# Changes to an antibody Fv directed at ribosome modulation factor

The target was ribosome modulation factor from Paenarthrobacter.

Target sequence: MSPTLSNAEILRCQQEGYNAYLEGKQPRACPYKLGTPEGEAMGDAWFRGYAASKTDRAKANKASEQTGSQ

Starting Fv, numbered sequentially along each chain: VH: QVQLQESGPGLVKPSETLSLTCTVSGGSNTIGVLEWGWIRQPPGKGLEWIGSIADGEPTKYNPSLKSRVTISVDTSKNQFSLKMNSMTAADTAVYYCARIAHDYLDDDPDIEFHVFNYWGQGTLVTVSS VL: QSALTQPPSVSGAPGQRVAISCTGSSAVIGKDNPVHWYQQLPRTAPKLLIYGNSKRYSGVPDRFSGSQSGTSASLVITGLQPEDEADYFCQSTDSSTGALVFGTGTKVTVL

Folding the sequences together gives this model.
Amino acid sequence: MSPTLSNAEILRCQQEGYNAYLEGKQPRACPYKLGTPEGEAMGDAWFRGYAASKTDRAKANKASEQTGSQ
Amino acid sequence: QVQLQESGPGLVKPSETLSLTCTVSGGSNTIGVLEWGWIRQPPGKGLEWIGSIADGEPTKYNPSLKSRVTISVDTSKNQFSLKMNSMTAADTAVYYCARIAHDYLDDDPDIEFHVFNYWGQGTLVTVSS
Amino acid sequence: QSALTQPPSVSGAPGQRVAISCTGSSAVIGKDNPVHWYQQLPRTAPKLLIYGNSKRYSGVPDRFSGSQSGTSASLVITGLQPEDEADYFCQSTDSSTGALVFGTGTKVTVL
């Protein structure tokens, strides 16, 4: 019930998710399995990284549109 | 821990439109990349899937409801929503929002599946004049 | 076209075994259609219990087990406890429509 993932493991899963978005992978590419507290915690970290990557890309695109509109 | 809460009117008049919102907390930066669903349950009866929404895919609807249902996501508010037109007494039910998990069989990873692993507490919608 | 059909009710005394069937056409139960199970306690939302035919979700006691054969799936509760009194629903995906489909539901009564 209470997963005991280290901070290093959490960061690794987040980095994998972040990179997955940059590589053009879909959310279903998450490698972490349903059904255990550890697998779900790693999956949640992966999705946070994936979402952060998507947000960063959207901000970069918006910044380019603003400068490009000049 | 992700939590889901339905909100909206508990009473809807016949022929009017139902609008429900599910607020997602405890994981708000991920709403736009996860998969979400709406399910309903008439009092004393079984569960009926209404529809599902996932990033990068067409929204899916129960074929029996498709003509009058719209599901959408608002990432800025950490919400996803259900709109159902032309309500009748037969639409009286408890409405649930849920997170959908996608995974593969361990023994046959070509076989994928979808389950509802987190649910809101449900909200009763009564259709009455 | 057919939905997932379950018996309306089953009952057992504490400590006994009960089994709940879930049946449908090959479009809804088969090799490519894993079956999942939910427990719904009174006045609460359903909770995922068994997924992928036979895997227990986090926190589910090992007295719950699931299986699938042909166009039928089964949820078995051994060592029945009073807290197991609930409604149980199977769920799969209809391969002809892509729709997520729930079974008709089974009330388990503990005598």

All structures and effects on binding were computed, and none was tested by experiment.

## VH Phe113→Met and Asn117→Gln

In CDR-H3 of the starting baseline, VH Phe113 grazed target Leu34 and VH Asn117 rested against it. According to the model, changing both likely enhanced binding, and the mutant became the baseline. Met113 made no lasting contact, while Gln117 kept the packing and hydrogen-bonded to target Glu40, plausibly through its longer reach. VH Val115 also met Leu34, although VH Arg99 lost its salt bridge to target Asp44.

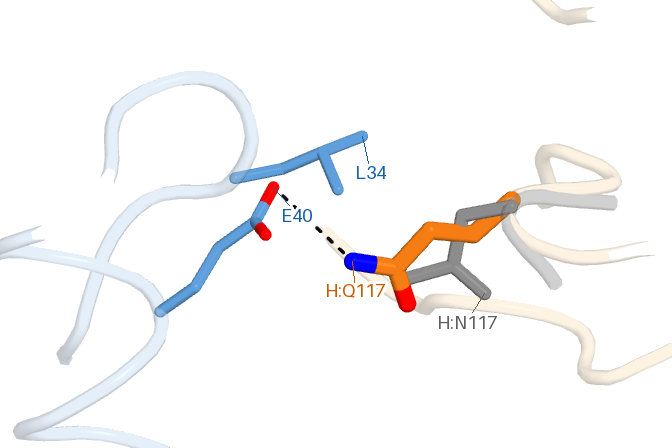
VH Asn117→Gln, with the old side chain gray, the new one orange, and target Leu34 and Glu40 blue. Throughout, dashed lines are the polar contacts of just the one model drawn; some don't hold up in repeat predictions, and the text doesn't count them.

## VH Ser28→Tyr and Gly56→Asp, VL Tyr57→Trp

VH Ser28 lay against target Arg48, VH Gly56 brushed target Gln26, and VL Tyr57 contacted target Leu34, Gly35 and Glu40. Owing to these changes, the predicted complex weakened, and the baseline stood. Asp56 paired with target Arg28, but Tyr28 scarcely reached Arg48, and neither Trp57 nor VH Gln117 kept a hydrogen bond to Glu40. These losses may have outweighed the gains.

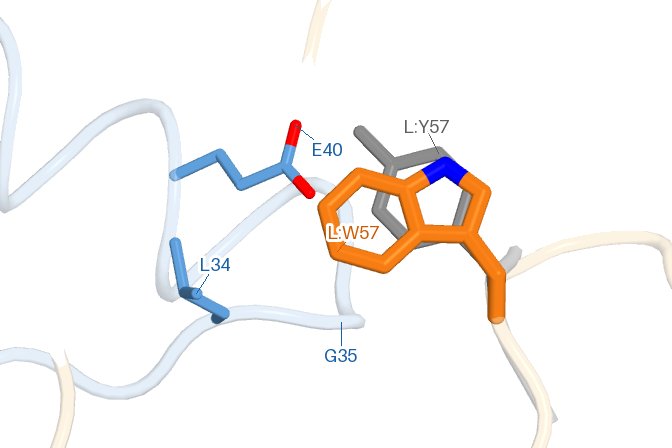
VL Tyr57→Trp beside target Leu34, Gly35 and Glu40.

## VH Asp103→Glu and Met113→Phe

VH Asp103 formed a salt bridge with target Lys33 and a hydrogen bond to the target Leu34 backbone; VH Met113 had no stable partner. With both changed, predicted binding was far poorer, and the mutant was discarded. Glu103 kept the same interactions, Phe113 made none, and only VH Val115 left Leu34, so the contacts did not explain so large a drop.

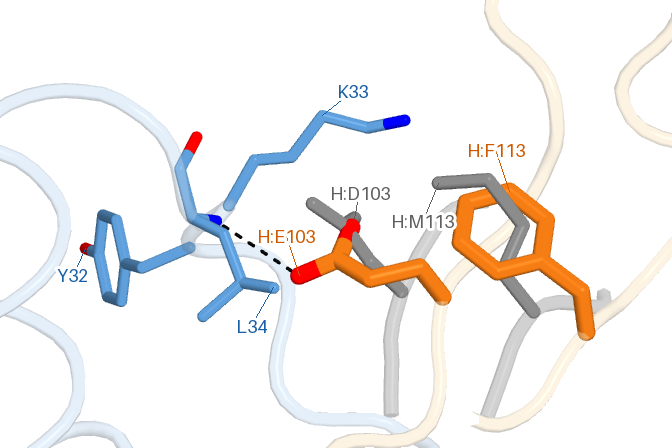
VH Asp103→Glu and Met113→Phe with target Tyr32, Lys33 and Leu34.

## VH Gly32→His and Leu34→His, VL Tyr51→Phe

In CDR-H1, VH Gly32 grazed target Lys54 and VH Leu34 leaned on target Phe47; framework VL Tyr51 hydrogen-bonded to the target Leu34 backbone. For this mutant, the model expected binding to rise, and it became the baseline. His32 packed against target Ala51 and Lys54 and hydrogen-bonded to the Ala51 backbone and target Thr55. His34 and Phe51 preserved the earlier packing, while VL Lys55 took over the lost hydroxyl's backbone partner. Filling space beside the target helix probably helped, although no change was tested alone.

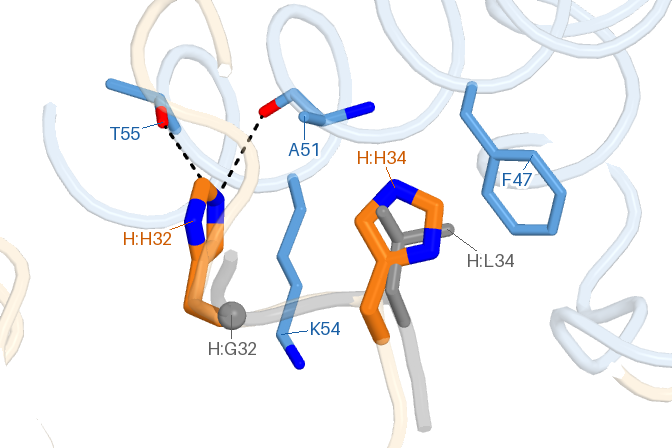
VH Gly32→His and Leu34→His with target Phe47, Ala51, Lys54 and Thr55.

## VH His34→Val, Arg99→Asn and Asp106→Trp

VH His34 touched target Phe47, VH Arg99 was again paired with target Asp44, and VH Asp106 with target Lys33. By the model's account, replacing them likely diminished binding greatly, so the baseline remained. The mutant could not be placed reliably on the target, perhaps because complementary charges had been removed.

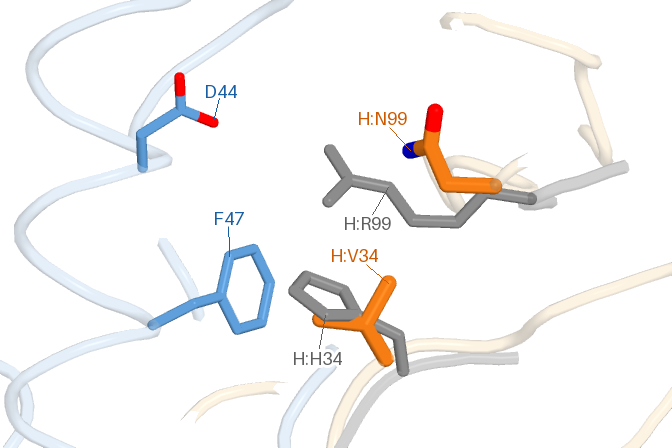
VH His34→Val and Arg99→Asn with target Asp44 and Phe47.

## VH Asp55→Tyr, Asp103→Asn and Tyr104→Phe

VH Asp55 and Asp103 formed salt bridges with target Lys54 and Lys33, respectively, and VH Tyr104 hydrogen-bonded to target Arg28 and Lys33. These changes left the modelled complex much weaker and were dropped. No dependable binding orientation emerged; the loss of acids facing the lysines was a plausible cause.

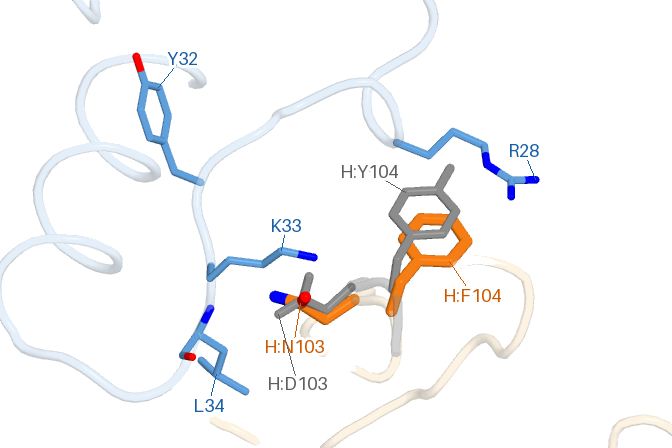
VH Asp103→Asn and Tyr104→Phe with target Arg28, Tyr32, Lys33 and Leu34.

## VH Ala54→Gln

VH Ala54, in CDR-H2, had no persistent target contact. With glutamine there, binding was predicted to be better, and the change joined the baseline. Gln54 only brushed target Pro27, too little to explain the gain.

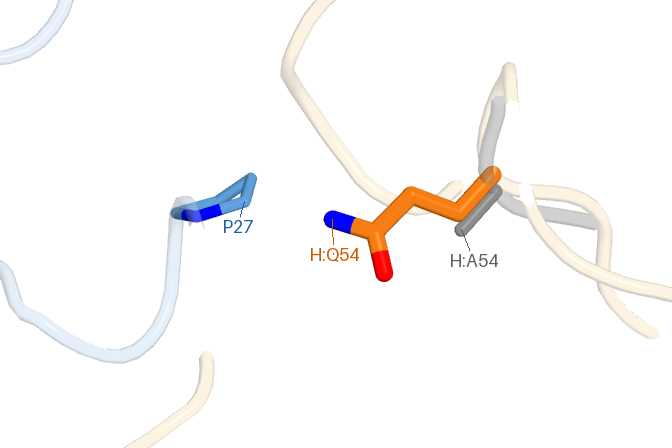
VH Ala54→Gln near target Pro27.

## VH Val33→Ala

VH Val33 nestled against target Phe47, Tyr50 and Ala51. For alanine, the model expected binding to fall, and valine was retained. Ala33 reached only Ala51, suggesting that valine's branched side chain was needed to cover the aromatic face of this helix.

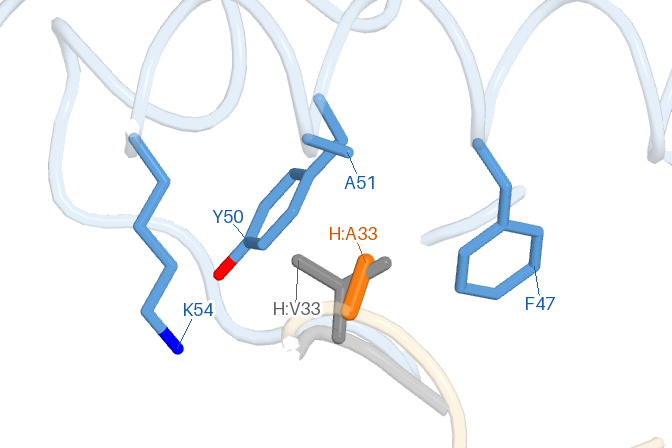
VH Val33→Ala with target Phe47, Tyr50, Ala51 and Lys54.

## VH Tyr104→Lys, Met113→Phe and His114→Glu

VH Tyr104 bonded through its backbone to target Lys33, whereas VH Met113 and His114 lacked steady partners. The model indicated that these changes likely had little effect on binding, and the baseline was kept. Lys104 preserved the bond, which needs no particular side chain, and Phe113 and Glu114 remained unengaged.

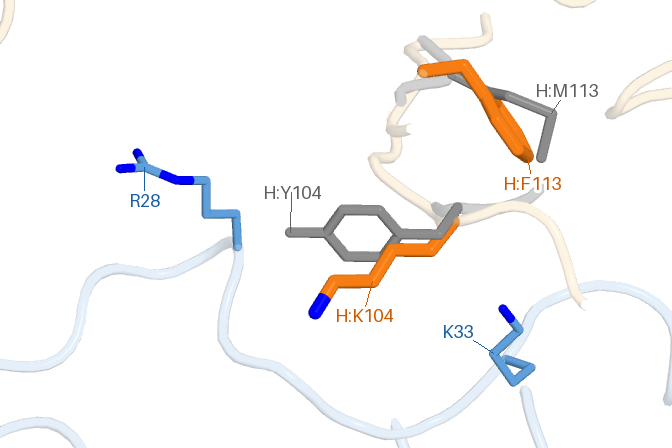
VH Tyr104→Lys and Met113→Phe with target Arg28 and Lys33.

## VH Tyr104→Gly, VL Phe51→Asn and Tyr57→Lys

VH Tyr104 bonded to target Lys33, VL Phe51 covered target Leu34 and Gly35, and VL Tyr57 lay against target Glu40. Through these changes, the computed complex weakened sharply, and none was kept. Gly104 retained the backbone bond and Lys57 paired with Glu40, but Asn51 hardly reached Leu34 and VL Ser58 lost its bond to Glu40. Lost aromatic packing or a more flexible CDR-H3 may have been responsible.

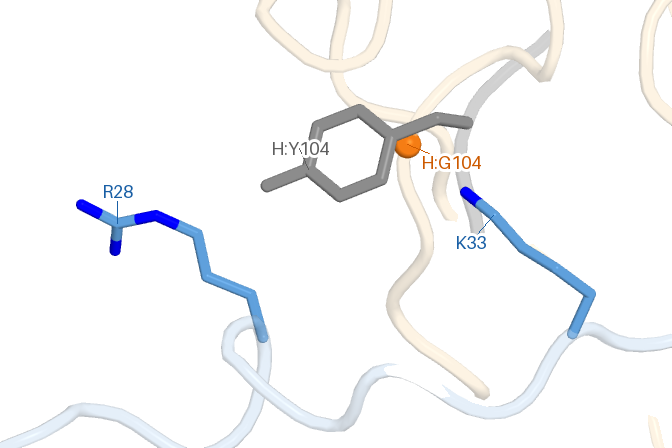
VH Tyr104→Gly with target Arg28 and Lys33.

## VH His34→Val, VL Ser58→Asp

VH His34 contacted target Phe47, while VL Ser58 touched target Thr36 and Pro37 and hydrogen-bonded to target Glu40. With both replaced, binding was expected to be far poorer, and the baseline stood. Val34 lost Phe47, and Asp58 gained a backbone bond to target Gly35 but lost Glu40. Valine was possibly too short, and aspartate may have repelled the glutamate.

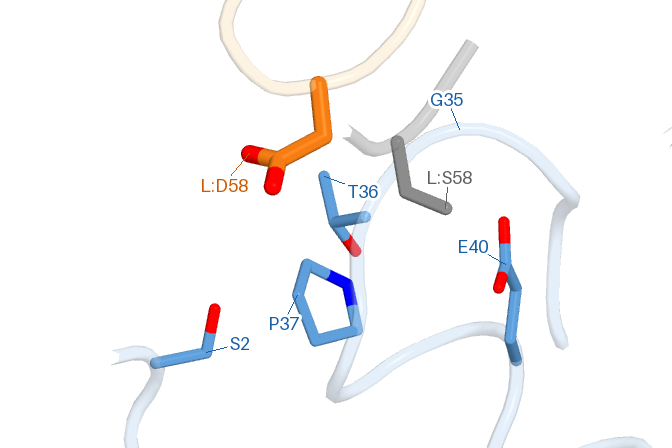
VL Ser58→Asp with target Ser2, Gly35, Thr36, Pro37 and Glu40.

## VH Tyr104→Lys and Ile111→Val

VH Tyr104 offered its backbone to target Lys33, and VH Ile111 made no lasting contact. For this pair, the model expected binding to hold, and the baseline was unchanged. Lys104 kept the bond and Val111 stayed free, again suggesting that the tyrosine ring was dispensable.

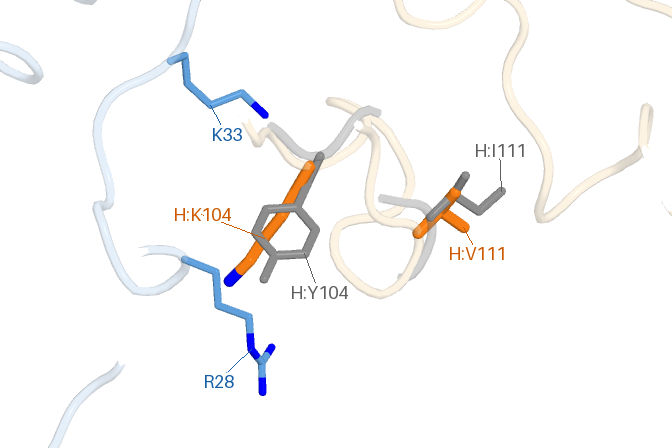
VH Tyr104→Lys and Ile111→Val with target Arg28 and Lys33.

## VH Ile111→Val, VL Ser96→Arg

Neither VH Ile111 nor VL Ser96, in CDR-L3, consistently touched the target. Judging from the model, changing them likely left binding much the same, and the mutant was not adopted. The replacements were equally unengaged, which probably explained the tolerance.

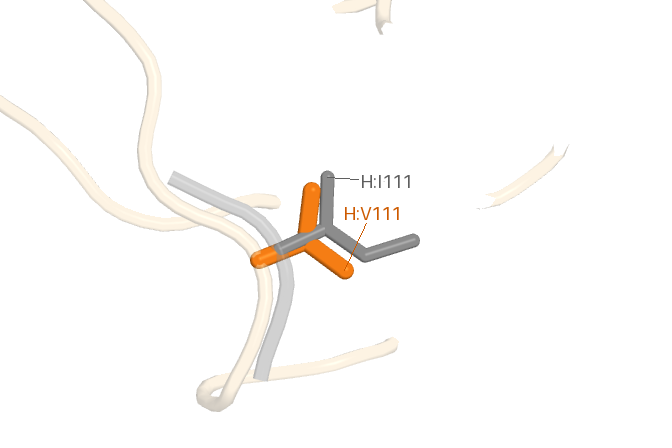
VH Ile111→Val, with no target residue near enough to draw.

## VH Thr30→Met and Asp103→Phe, VL Tyr57→His

VH Thr30 met target Arg48 and Ala51, VH Asp103 held target Lys33 and Leu34, and VL Tyr57 touched target Glu40. As a result of these changes, the predicted complex weakened greatly, and they were set aside. No trustworthy arrangement was obtained. Phenylalanine could supply neither aspartate's charge nor its hydrogen bond, though the other changes may have contributed.

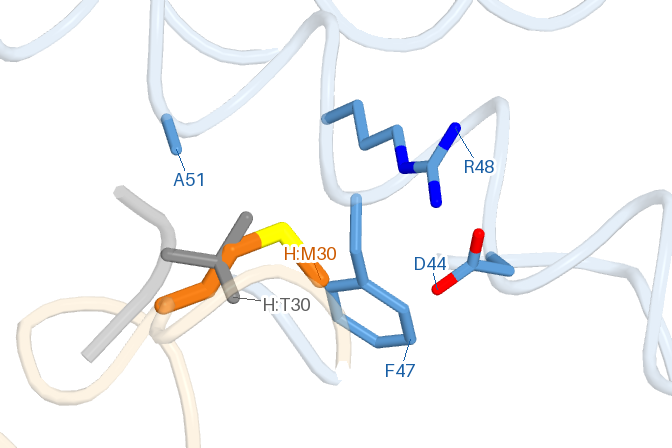
VH Thr30→Met with target Asp44, Phe47, Arg48 and Ala51.

## VH His32→Gly and His34→Leu, VL Lys55→Glu

VH His32 engaged target Ala51, Lys54 and Thr55, VH His34 touched target Phe47, and VL Lys55 bonded to the target Leu34 backbone. Once these changes were made, modelled binding was far poorer, and the baseline was retained. Gly32 kept only its backbone bond to Lys54, VH Leu34 still met Phe47, and Glu55 found no partner. The likely costs were reduced helix contact and a target backbone group to which neither VL Phe51 nor Glu55 could donate a hydrogen bond.

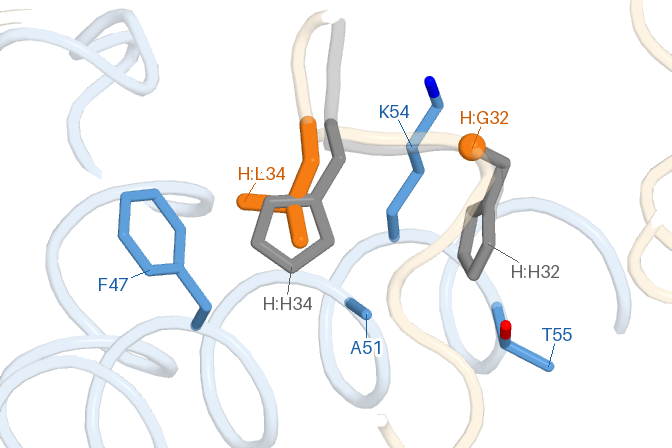
VH His32→Gly and His34→Leu with target Phe47, Ala51, Lys54 and Thr55.

## The resulting design and the target's preferences

The best design carried VH Gly32→His, Leu34→His, Ala54→Gln, Phe113→Met and Asn117→Gln with VL Tyr51→Phe, and was predicted to bind far better than the starting Fv.

Final sequence: VH: QVQLQESGPGLVKPSETLSLTCTVSGGSNTIHVHEWGWIRQPPGKGLEWIGSIQDGEPTKYNPSLKSRVTISVDTSKNQFSLKMNSMTAADTAVYYCARIAHDYLDDDPDIEMHVFQYWGQGTLVTVSS VL: QSALTQPPSVSGAPGQRVAISCTGSSAVIGKDNPVHWYQQLPRTAPKLLIFGNSKRYSGVPDRFSGSQSGTSASLVITGLQPEDEADYFCQSTDSSTGALVFGTGTKVTVL

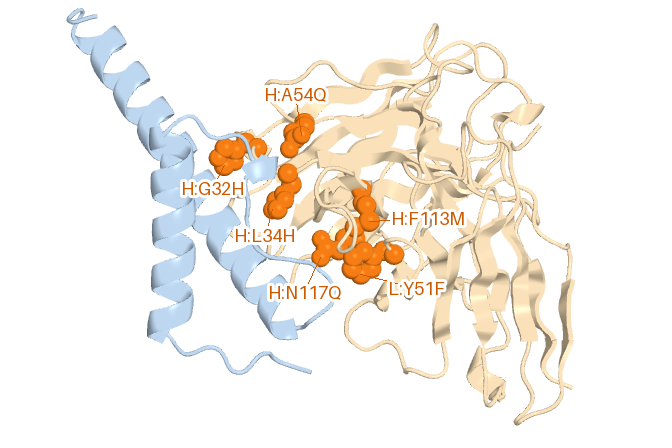
The whole final complex, with the target pale blue, the binder pale orange and side chains differing from the start as orange spheres.

Along the target's helical face from Phe47 to Thr55, the predictions favored a branched hydrophobic residue, VH Val33, flanked by histidines at VH 32 and 34. They also favored VH Gln54, for unclear reasons. At the target loop around Lys33 and Leu34, they favored the short acid VH Asp103, an aromatic ring at VL 51 and a hydrogen-bond donor at VL 55, with VL Tyr57 and Ser58 meeting target Glu40. VH Asp55, Arg99 and Asp106 complemented the charges of target Lys54, Asp44 and Lys33.

The predictions disfavored shrinking VH Val33 and, on the evidence of combined changes only, altering VH Asp103, removing the paired charges, placing valine at VH 34, replacing VL Tyr57 or introducing acids at VL 55 and 58. Lysine at VH 104 and the changes tried at VH 111, VH 114 and VL 96 were tolerated without predicted benefit.